# An antibody Fv modelled against a Bacillota nucleotidyltransferase domain

The surface covered by this antibody Fv was a largely helical face of a nucleotidyltransferase domain-containing protein from Bacillota, together with neighbouring loop and strand residues. The light-chain variable domain (VL) lay over the helical part, and the heavy-chain variable domain (VH) reached the loops beside it. All structures and outcomes described here were computational predictions, and none was tested experimentally.

Target sequence: MQANLSEARNNLKNKLLANACVVISEIQKANLNNLLEIGLFGSLACNTFTCNSDADIYLVFDESIPDRTVKGMLRSIAEENNCDIVFINSSSLYKDNPDLLAAEILKNRIILWRKC

Starting design: VH: QVQLQQSDAELVKPGASVKISCKASGYTFTSYGMHWAKQKPEQGLEWIGYIEPGSGGTKYNEKFKGKATLTADKSSSTAYMQLNSLTSEDSAVYFCKRRKGSHWGQGTTLTVSS VL: DIQMTQSPASLSVSVGETVTITCRASENVYAQLAWYQQKQGKSPQLLVYAASVLADGVPSRFSGSGSGTQYSLKINSLQSEDFGSYYCQHKYGIPRTFGGGTRLEIK

Backbone model:
């Protein structure tokens, strides 16, 4: 019983990660010029996910986030692959008193890609 | 492998109610919302609404409020759509579809005949 | 509600030809648009999402394009298995409206 529950949770975690990997691959194909960082946050990154959780992906941009057409495309990619996606610029993420989104990202983020 | 198995075709009289089922397998039922759509012969598809099986939360197209009621049974991994006060305009094929990915049920044909 | 106007309503073409189906939204849907193929008696199958991304297992002869209110599905070198109905759907808001469909028939 306990081994089966632990195995089921690990399988869910791996599926959430695989979904995120597909989305990240599609984002990289878009070759977004101002993209600085891609990572995971939220319940998957904090290991608090449930059966109702999606993988939460964040994208960090230099200066400004993309226009609504680019964001709409990226949101559609995320939805079709069972992920949620958010956008933030680097100044908002790294300011001394971060807003709620920045604070949630910084809490336990997992950086998967960063521009060198 | 994700499968959505819908209940068999129904032939019903006007004024009756029907409950169409959509049994999910191959994934964690409560992890993904379930959408419902209507397709009349030689007409397009209409979105009815969706349900989040974990919470029971629903959202409806205003056109179908009062007509359709969406529920889910977590123990049987089955989503349900009840259609009330049936008329000939309700004769259609009804599909369930998982919120994410491209996973549709096979469709349930409803015929409302006097 | 966002209206999706799909054209043509039907199209008769030969194997090997190139087909373009269009979908116009009454307002910007920001590339949150999908294309489905439906064979008679079957459920719809996803071809394209996010306006231009092919779904897994979809042949490369299918492609989607567009932005704003104008979107297209193109089928190069049409095959006999491609006949059927095609639908667009926006996923920008609620309700998630479908286009009226295009019936693709083999000449």
């Amino acid at each position: 019983m306990q081994a089966n529950l632990s195995e089921a949770r690990n399988n869910l975690k791996n599926k959430l990660l695989a979904n995120a990997c597909v989305v990240i691959s599609e984002i990289q194909k878009a070759n977004l010029n101002n993209l600085l960082e891609i990572g995971l946050f939220g319940s998957l990154a904090c290991n608090t996910f449930t059966c109702n959780s999606d993988a939460d992906i964040y994208l960090v941009f230099d200066e400004s986030i993309p226009d609504r057409t680019v964001k709409g495309m990226l949101r559609s990619i995320a939805e079709e692959n069972n992920c949620d996606i958010v956008f933030i610029n680097s100044s908002s993420l790294y300011k001394d008193n971060p807003d709620l989104l920045a604070a949630e990202i910084l809490k336990n983020r997992i950086i998967l890609w960063r521009k060198c | 492998q994700v499968q959505l198995q819908q209940s068999d075709a129904e032939l019903v009289k006007p004024g009756a109610s029907v409950k169409i089922s959509c049994k999910a397998s191959g994934y964690t039922f409560t992890s993904y919302g379930m959408h419902w759509a209507k397709q009349k012969p030689e007409q397009g598809l209409e979105w009815i609404g969706y349900i989040e099986p974990g919470s029971g939360g629903t959202k409806y197209n205003e056109k179908f409020k009062g007509k359709a009621t969406l529920t889910a049974d977590k123990s049987s991994s089955t989503a349900y759509m009840q259609l009330n006060s049936l008329t000939s305009e309700d004769s259609a094929v009804y599909f369930c579809k998982r919120r994410k990915g491209s996973h549709w049920g096979q469709g349930t044909t409803l015929t409302v005949s006097s | 509600d966002i209206q999706m106007t799909q054209s043509p309503a039907s199209l008769s073409v030969s194997v090997g030809e190139t087909v373009t189906i269009t979908c116009r939204a009454s307002e910007n849907v920001y590339a949150q648009l999908a294309w489905y193929q439906q064979k008679q008696g079957k459920s719809p199958q996803l071809l394209v999402y996010a306006a231009s991304v092919l779904a897994d297992g979809v042949p490369s002869r299918f492609s989607g394009s567009g932005s704003g209110t104008q979107y297209s599905l193109k089928i190069n070198s049409l095959q006999s298995e491609d006949f059927g109905s095609y639908y667009c759907q926006h996923k920008y808001g609620i309700p998630r409206t479908f286009g009226g469909g295009t019936r693709l028939e083999i000449k």

Residues were numbered sequentially along each chain, without an antibody numbering scheme. Binder residues carry the prefix VH or VL, and unprefixed residues belong to the target. At each step, a script introduced mutations into the best design so far, termed the parent sequence, and the variant was compared with that parent.

## CDR-L1 and the helical face

In step 1, the VL Q32E variant was predicted to be a stronger binder than the parent sequence. The glutamine had packed against G72, and the glutamate kept that contact while adding a salt bridge to R75. Nearby, VL Y30 lost its hydrogen bond to R68 and VL Y92 gained packing against that arginine, while VH K100 gained contact with N81. A negative charge of nearly unchanged size plausibly suited this arginine-bearing part of the helix. The mutation was carried forward.

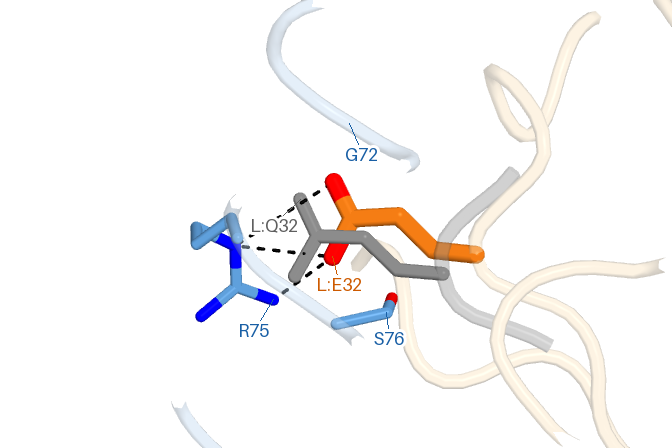
VL Q32E beside G72, R75 and S76, with the old side chain in gray, the new one in orange and target residues in blue. Only one of the repeated predictions is pictured each time, with dashes for its possible hydrogen bonds; the text counts only contacts that most of the models share.

In step 2, VH E52D together with the reversion VL E32Q appeared highly detrimental to predicted binding. The variant could not be placed on the target with confidence. The reversion removed the charge that had paired with R75, whereas VH E52, in CDR-H2, had made no consistent target contact. Because the starting design had docked with glutamine at VL 32, the lost salt bridge seemed an incomplete explanation, and the shorter VH side chain may have acted indirectly. Neither mutation was kept.

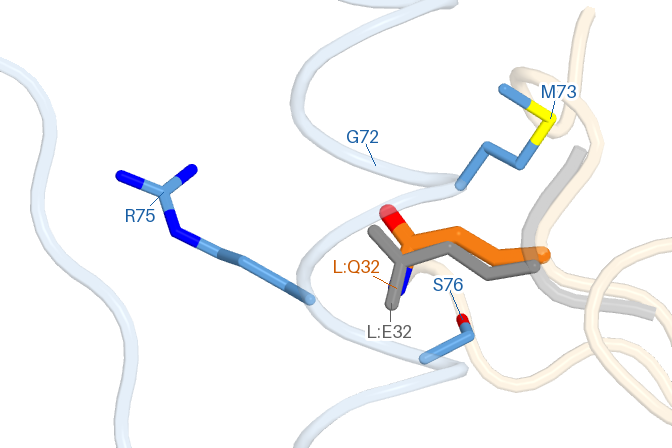
VL E32Q, shown with G72, M73, R75 and S76.

Step 3 introduced VL Y30Q, and the modelled outcome was a much looser binder than the parent sequence. The tyrosine had rested against R68 and T69, and with glutamine no reliable binding mode emerged. An aromatic ring offers a broad surface to an arginine side chain, which a flexible amide probably could not replace. The tyrosine was retained.

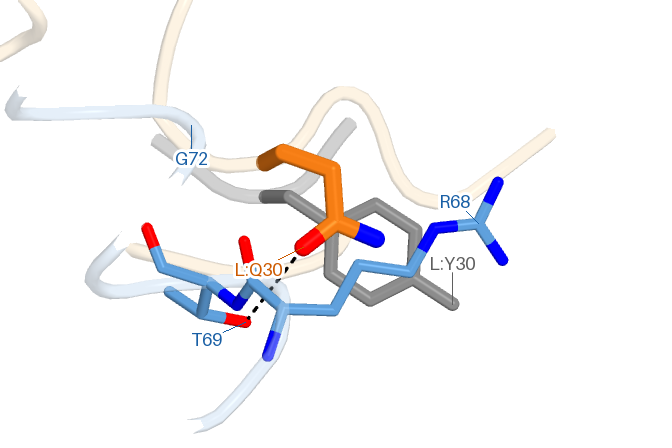
VL Y30Q, shown with R68, T69 and G72.

## CDR-H3 and the surface around M73

In step 4, the variant carrying VH R99H and VL A31L was predicted to bind more strongly than the parent sequence. VL A31 had touched only M73, whereas the leucine packed against both T69 and M73. In CDR-H3, the arginine had formed a salt bridge with D54 and a hydrogen bond with N82, but the histidine merely grazed E79.

Other VH residues took over those partners. VH K100 formed a salt bridge with D54, VH Y32 hydrogen-bonded to D54, and VH R98 hydrogen-bonded to N82. In exchange, VH Y32 lost its packing on N82, and VH K100 its packing on E80 and N81. The gain could have come from wider nonpolar coverage, from the rearranged polar network, or from both. Both mutations entered the parent sequence.

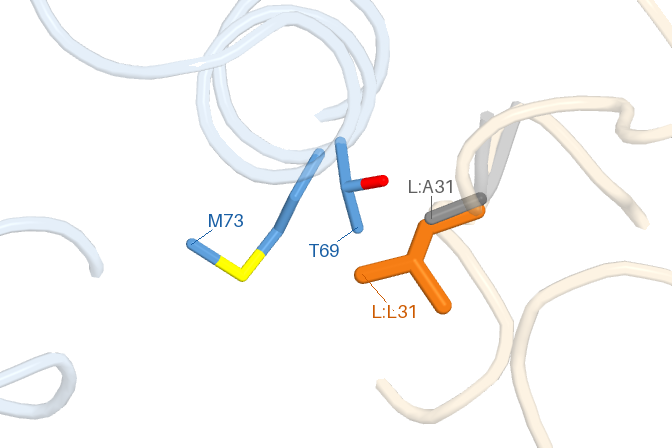
VL A31L, shown with T69 and M73.

In step 5, VL A50Q appeared strongly unfavourable to computed binding. This CDR-L2 alanine had packed against M73, and the glutamine variant had no dependable pose. The position probably lay too close to the helix to accommodate a longer side chain, so the alanine stayed.

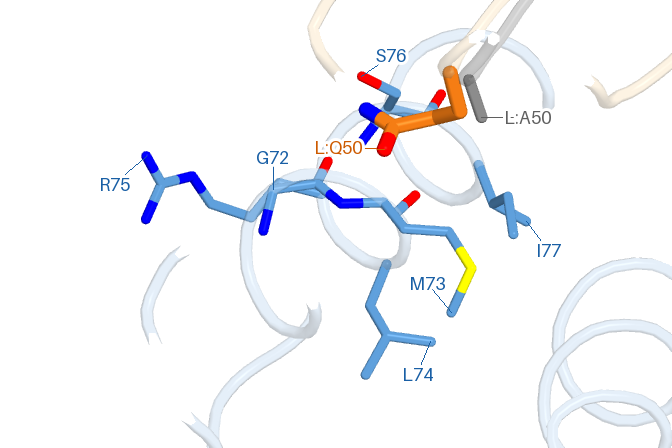
VL A50Q laid onto the parent's pose, with G72, M73, L74, R75, S76 and I77.

Step 6 paired VH G101S with VL A50V and gave a binder expected to be far looser than the parent sequence. No convincing complex was obtained. VH G101 had lightly touched E79, E80 and N82, while VL A50 had lain against M73. Serine might have restricted the CDR-H3 backbone, and branched valine might have crowded the helix, but the two effects were not separated. The pair was discarded.

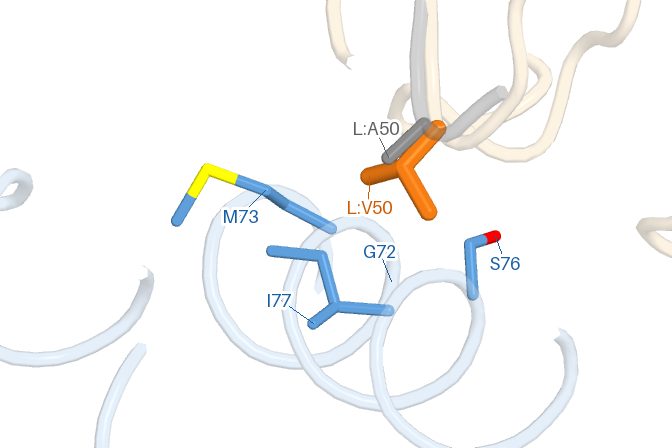
VL A50V laid onto the parent's pose, with G72, M73, S76 and I77.

In step 7, the VL L31F variant was predicted to be a much weaker binder than the parent sequence. Phenylalanine packed against T69 and M73, as leucine had, but VL A50 lost its contact with M73. The rigid ring may have disturbed the fit around the methionine, although this small contact change hardly accounted for so large a decline. Leucine was retained.

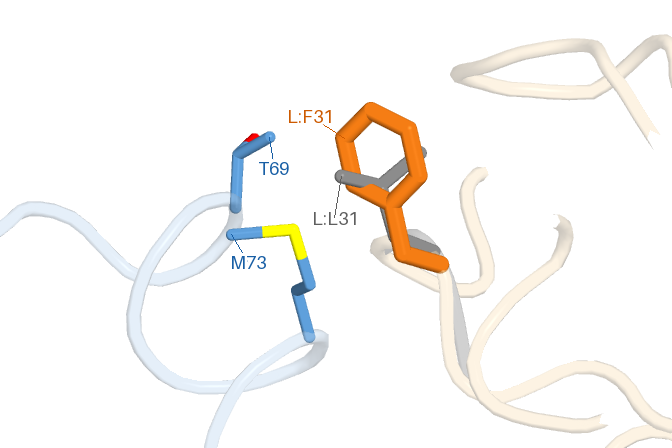
VL L31F, shown with T69 and M73.

In step 8, VL A50L appeared severely detrimental to modelled binding. The alanine's packing against M73 gave way to a complex of uncertain arrangement. Leucine would ordinarily suit a methionine neighbour, so its similarity in outcome to polar glutamine suggested that size was the constraint. The parent sequence was unchanged.

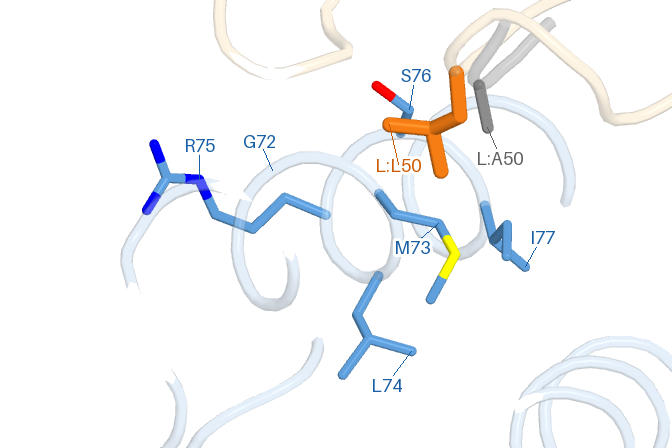
VL A50L laid onto the parent's pose, with G72, M73, L74, R75, S76 and I77.

## The VL framework at I77, E80 and N81

Step 9 combined VH S31V with VL Y49R, and the predicted outcome was far looser binding than for the parent sequence. The variant found no credible position on the target. VL Y49, a framework residue, had packed against I77 and E80 and hydrogen-bonded to N81, while VH S31 had only brushed N52. Arginine could in principle have paired with E80, but it lacked the ring, and valine lacked the serine's hydroxyl. The decline could not be assigned to either mutation, and both were dropped.

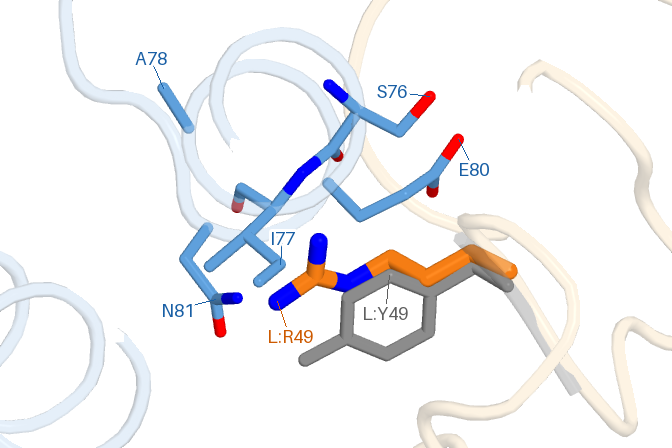
VL Y49R laid onto the parent's pose, with S76, I77, A78, E80 and N81.

In step 10, the VL Y49T variant was computed to be a far weaker binder than the parent sequence. Its placement was again unresolved. Threonine offered a hydroxyl but was probably too short to reach N81 or to cover I77 and E80 as the tyrosine had. Tyrosine remained in place.

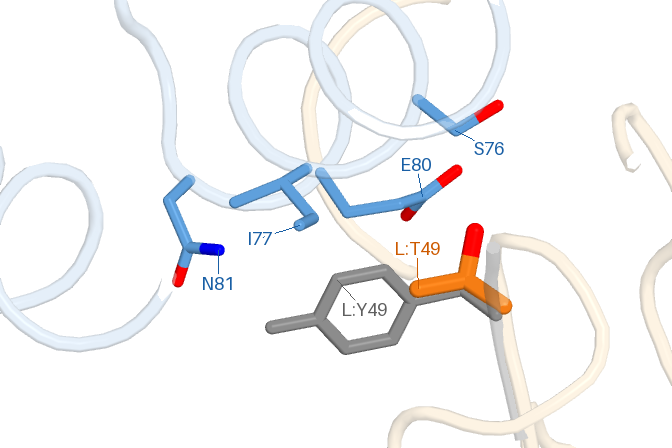
VL Y49T laid onto the parent's pose, with S76, I77, E80 and N81.

In step 11, VL L31R with VL Y49F appeared detrimental to predicted binding. Arginine still packed against T69 and M73, and phenylalanine against I77 and E80, but the hydrogen bond to N81 disappeared with the hydroxyl. Either that loss or the new charge beside M73 could have been responsible. The decline was milder than with threonine at VL 49, consistent with a role for the ring itself. Neither mutation was adopted.

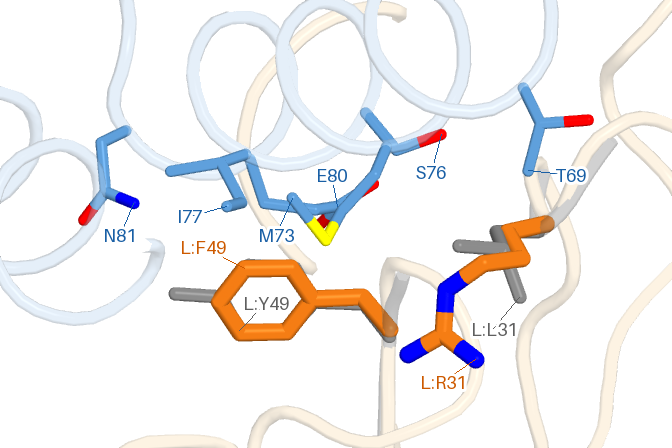
VL Y49F and VL L31R, shown with T69, M73, S76, I77, E80 and N81.

## CDR-L2 and the charged flanks of the site

Step 12 introduced VL V53I and yielded a binder predicted to be tighter than the parent sequence. Valine and isoleucine both packed against E26 and I77, so the extra carbon may simply have filled that space better. Elsewhere, VL Y92 gained a hydrogen bond to R68, and VL E32 lost a salt bridge that it had by then formed with the same arginine. The mutation was carried forward.

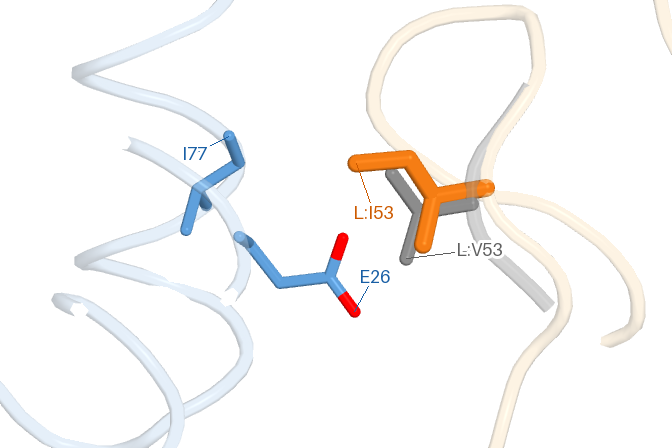
VL V53I, shown with E26 and I77.

In step 13, the VL E32R variant was predicted to bind much more weakly than the parent sequence. The glutamate's only steady contact at this stage was with G72, yet arginine left the complex without a well-defined pose. A long, positive side chain near R68 and R75 probably brought both repulsion and crowding. Glutamate was kept.

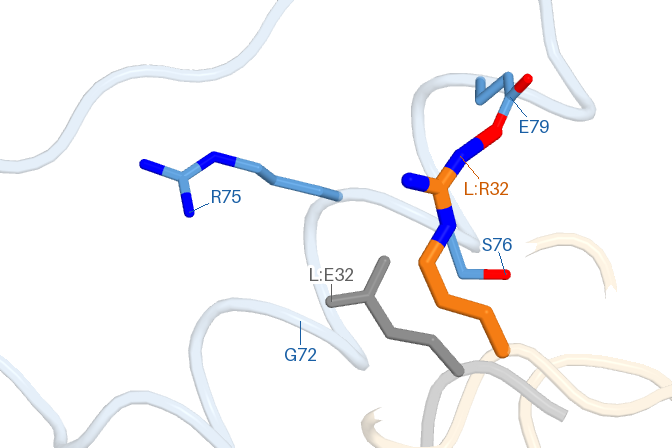
VL E32R, shown with G72, R75, S76 and E79.

In step 14, VL I53Y appeared unfavourable to modelled binding. Tyrosine preserved the packing against E26 and I77, added a hydrogen bond to E26 and reached M73, while VL K91 gained a salt bridge with E79. These added contacts did not explain the decline, though a compact aliphatic side chain may have fitted better than a ring. Isoleucine was retained.

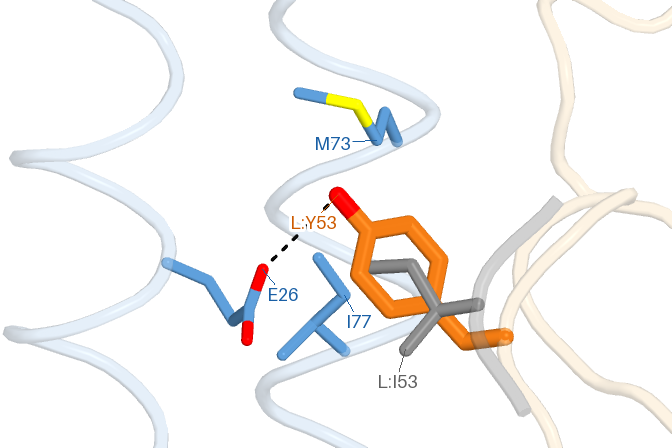
VL I53Y, shown with E26, M73 and I77.

Step 15 combined VH Y32R with VL A50E, and the expected outcome was a far looser binder than the parent sequence. No trustworthy pose was found. VH Y32 had packed against D54 and hydrogen-bonded to it, while VL A50 now only skimmed M73, S76 and I77. Glutamate fitted the pattern of poorly tolerated larger residues at VL 50, but the loss of the tyrosine could also have contributed. Both mutations were rejected.

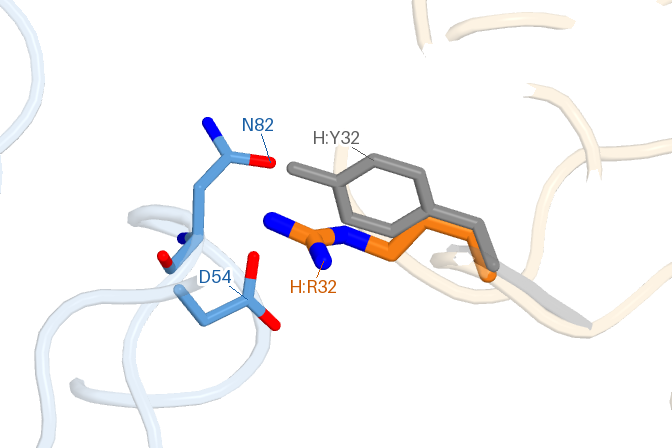
VH Y32R laid onto the parent's pose, with D54 and N82.

## The interface as a whole

The best design was the one from step 12, carrying VH R99H and VL A31L, Q32E and V53I. It was predicted to bind far better than the starting design, although its interface was modelled with only moderate confidence.

Final design: VH: QVQLQQSDAELVKPGASVKISCKASGYTFTSYGMHWAKQKPEQGLEWIGYIEPGSGGTKYNEKFKGKATLTADKSSSTAYMQLNSLTSEDSAVYFCKRHKGSHWGQGTTLTVSS VL: DIQMTQSPASLSVSVGETVTITCRASENVYLELAWYQQKQGKSPQLLVYAASILADGVPSRFSGSGSGTQYSLKINSLQSEDFGSYYCQHKYGIPRTFGGGTRLEIK

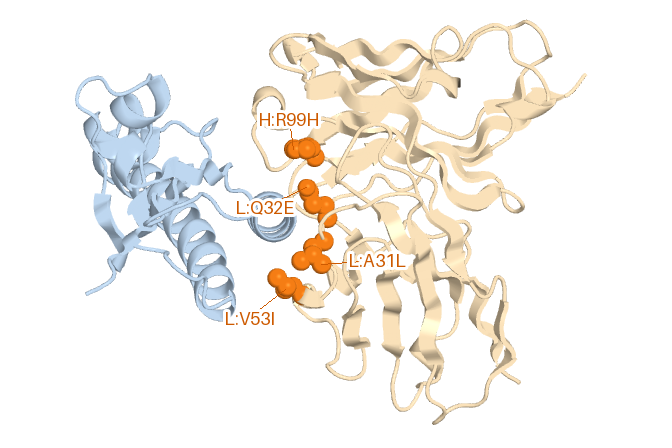
The final complex, with the target in pale blue, the binder in pale orange and side chains that differ from the start as orange spheres.

On the helical face, the predictions favoured tyrosine at VL 30 against R68 and T69, and at VL 49 against I77, E80 and N81. They favoured medium-sized aliphatic residues around M73 and I77, namely leucine at VL 31 (adopted together with VH R99H) and isoleucine at VL 53. VL 50 was best left as alanine, and VL 32 preferred glutamate, although its salt bridges did not persist. VL Y92 hydrogen-bonded to R68, and VL L46 packed against E80.

The target's acidic residues were met by positive side chains, with VH K100 pairing with D54 and D84, and VL R96 with E79. Hydrogen bonds joined VH T28 and VH S31 to N52, VH Y32 to D54, VH R98 to N82, and the VH G101 backbone to that of E79. None of these positions was varied alone.

The predictions disfavoured enlarging VL 50, placing aromatic rings at VL 31 or VL 53, removing the ring at VL 30 or VL 49, and putting a positive charge at VL 32.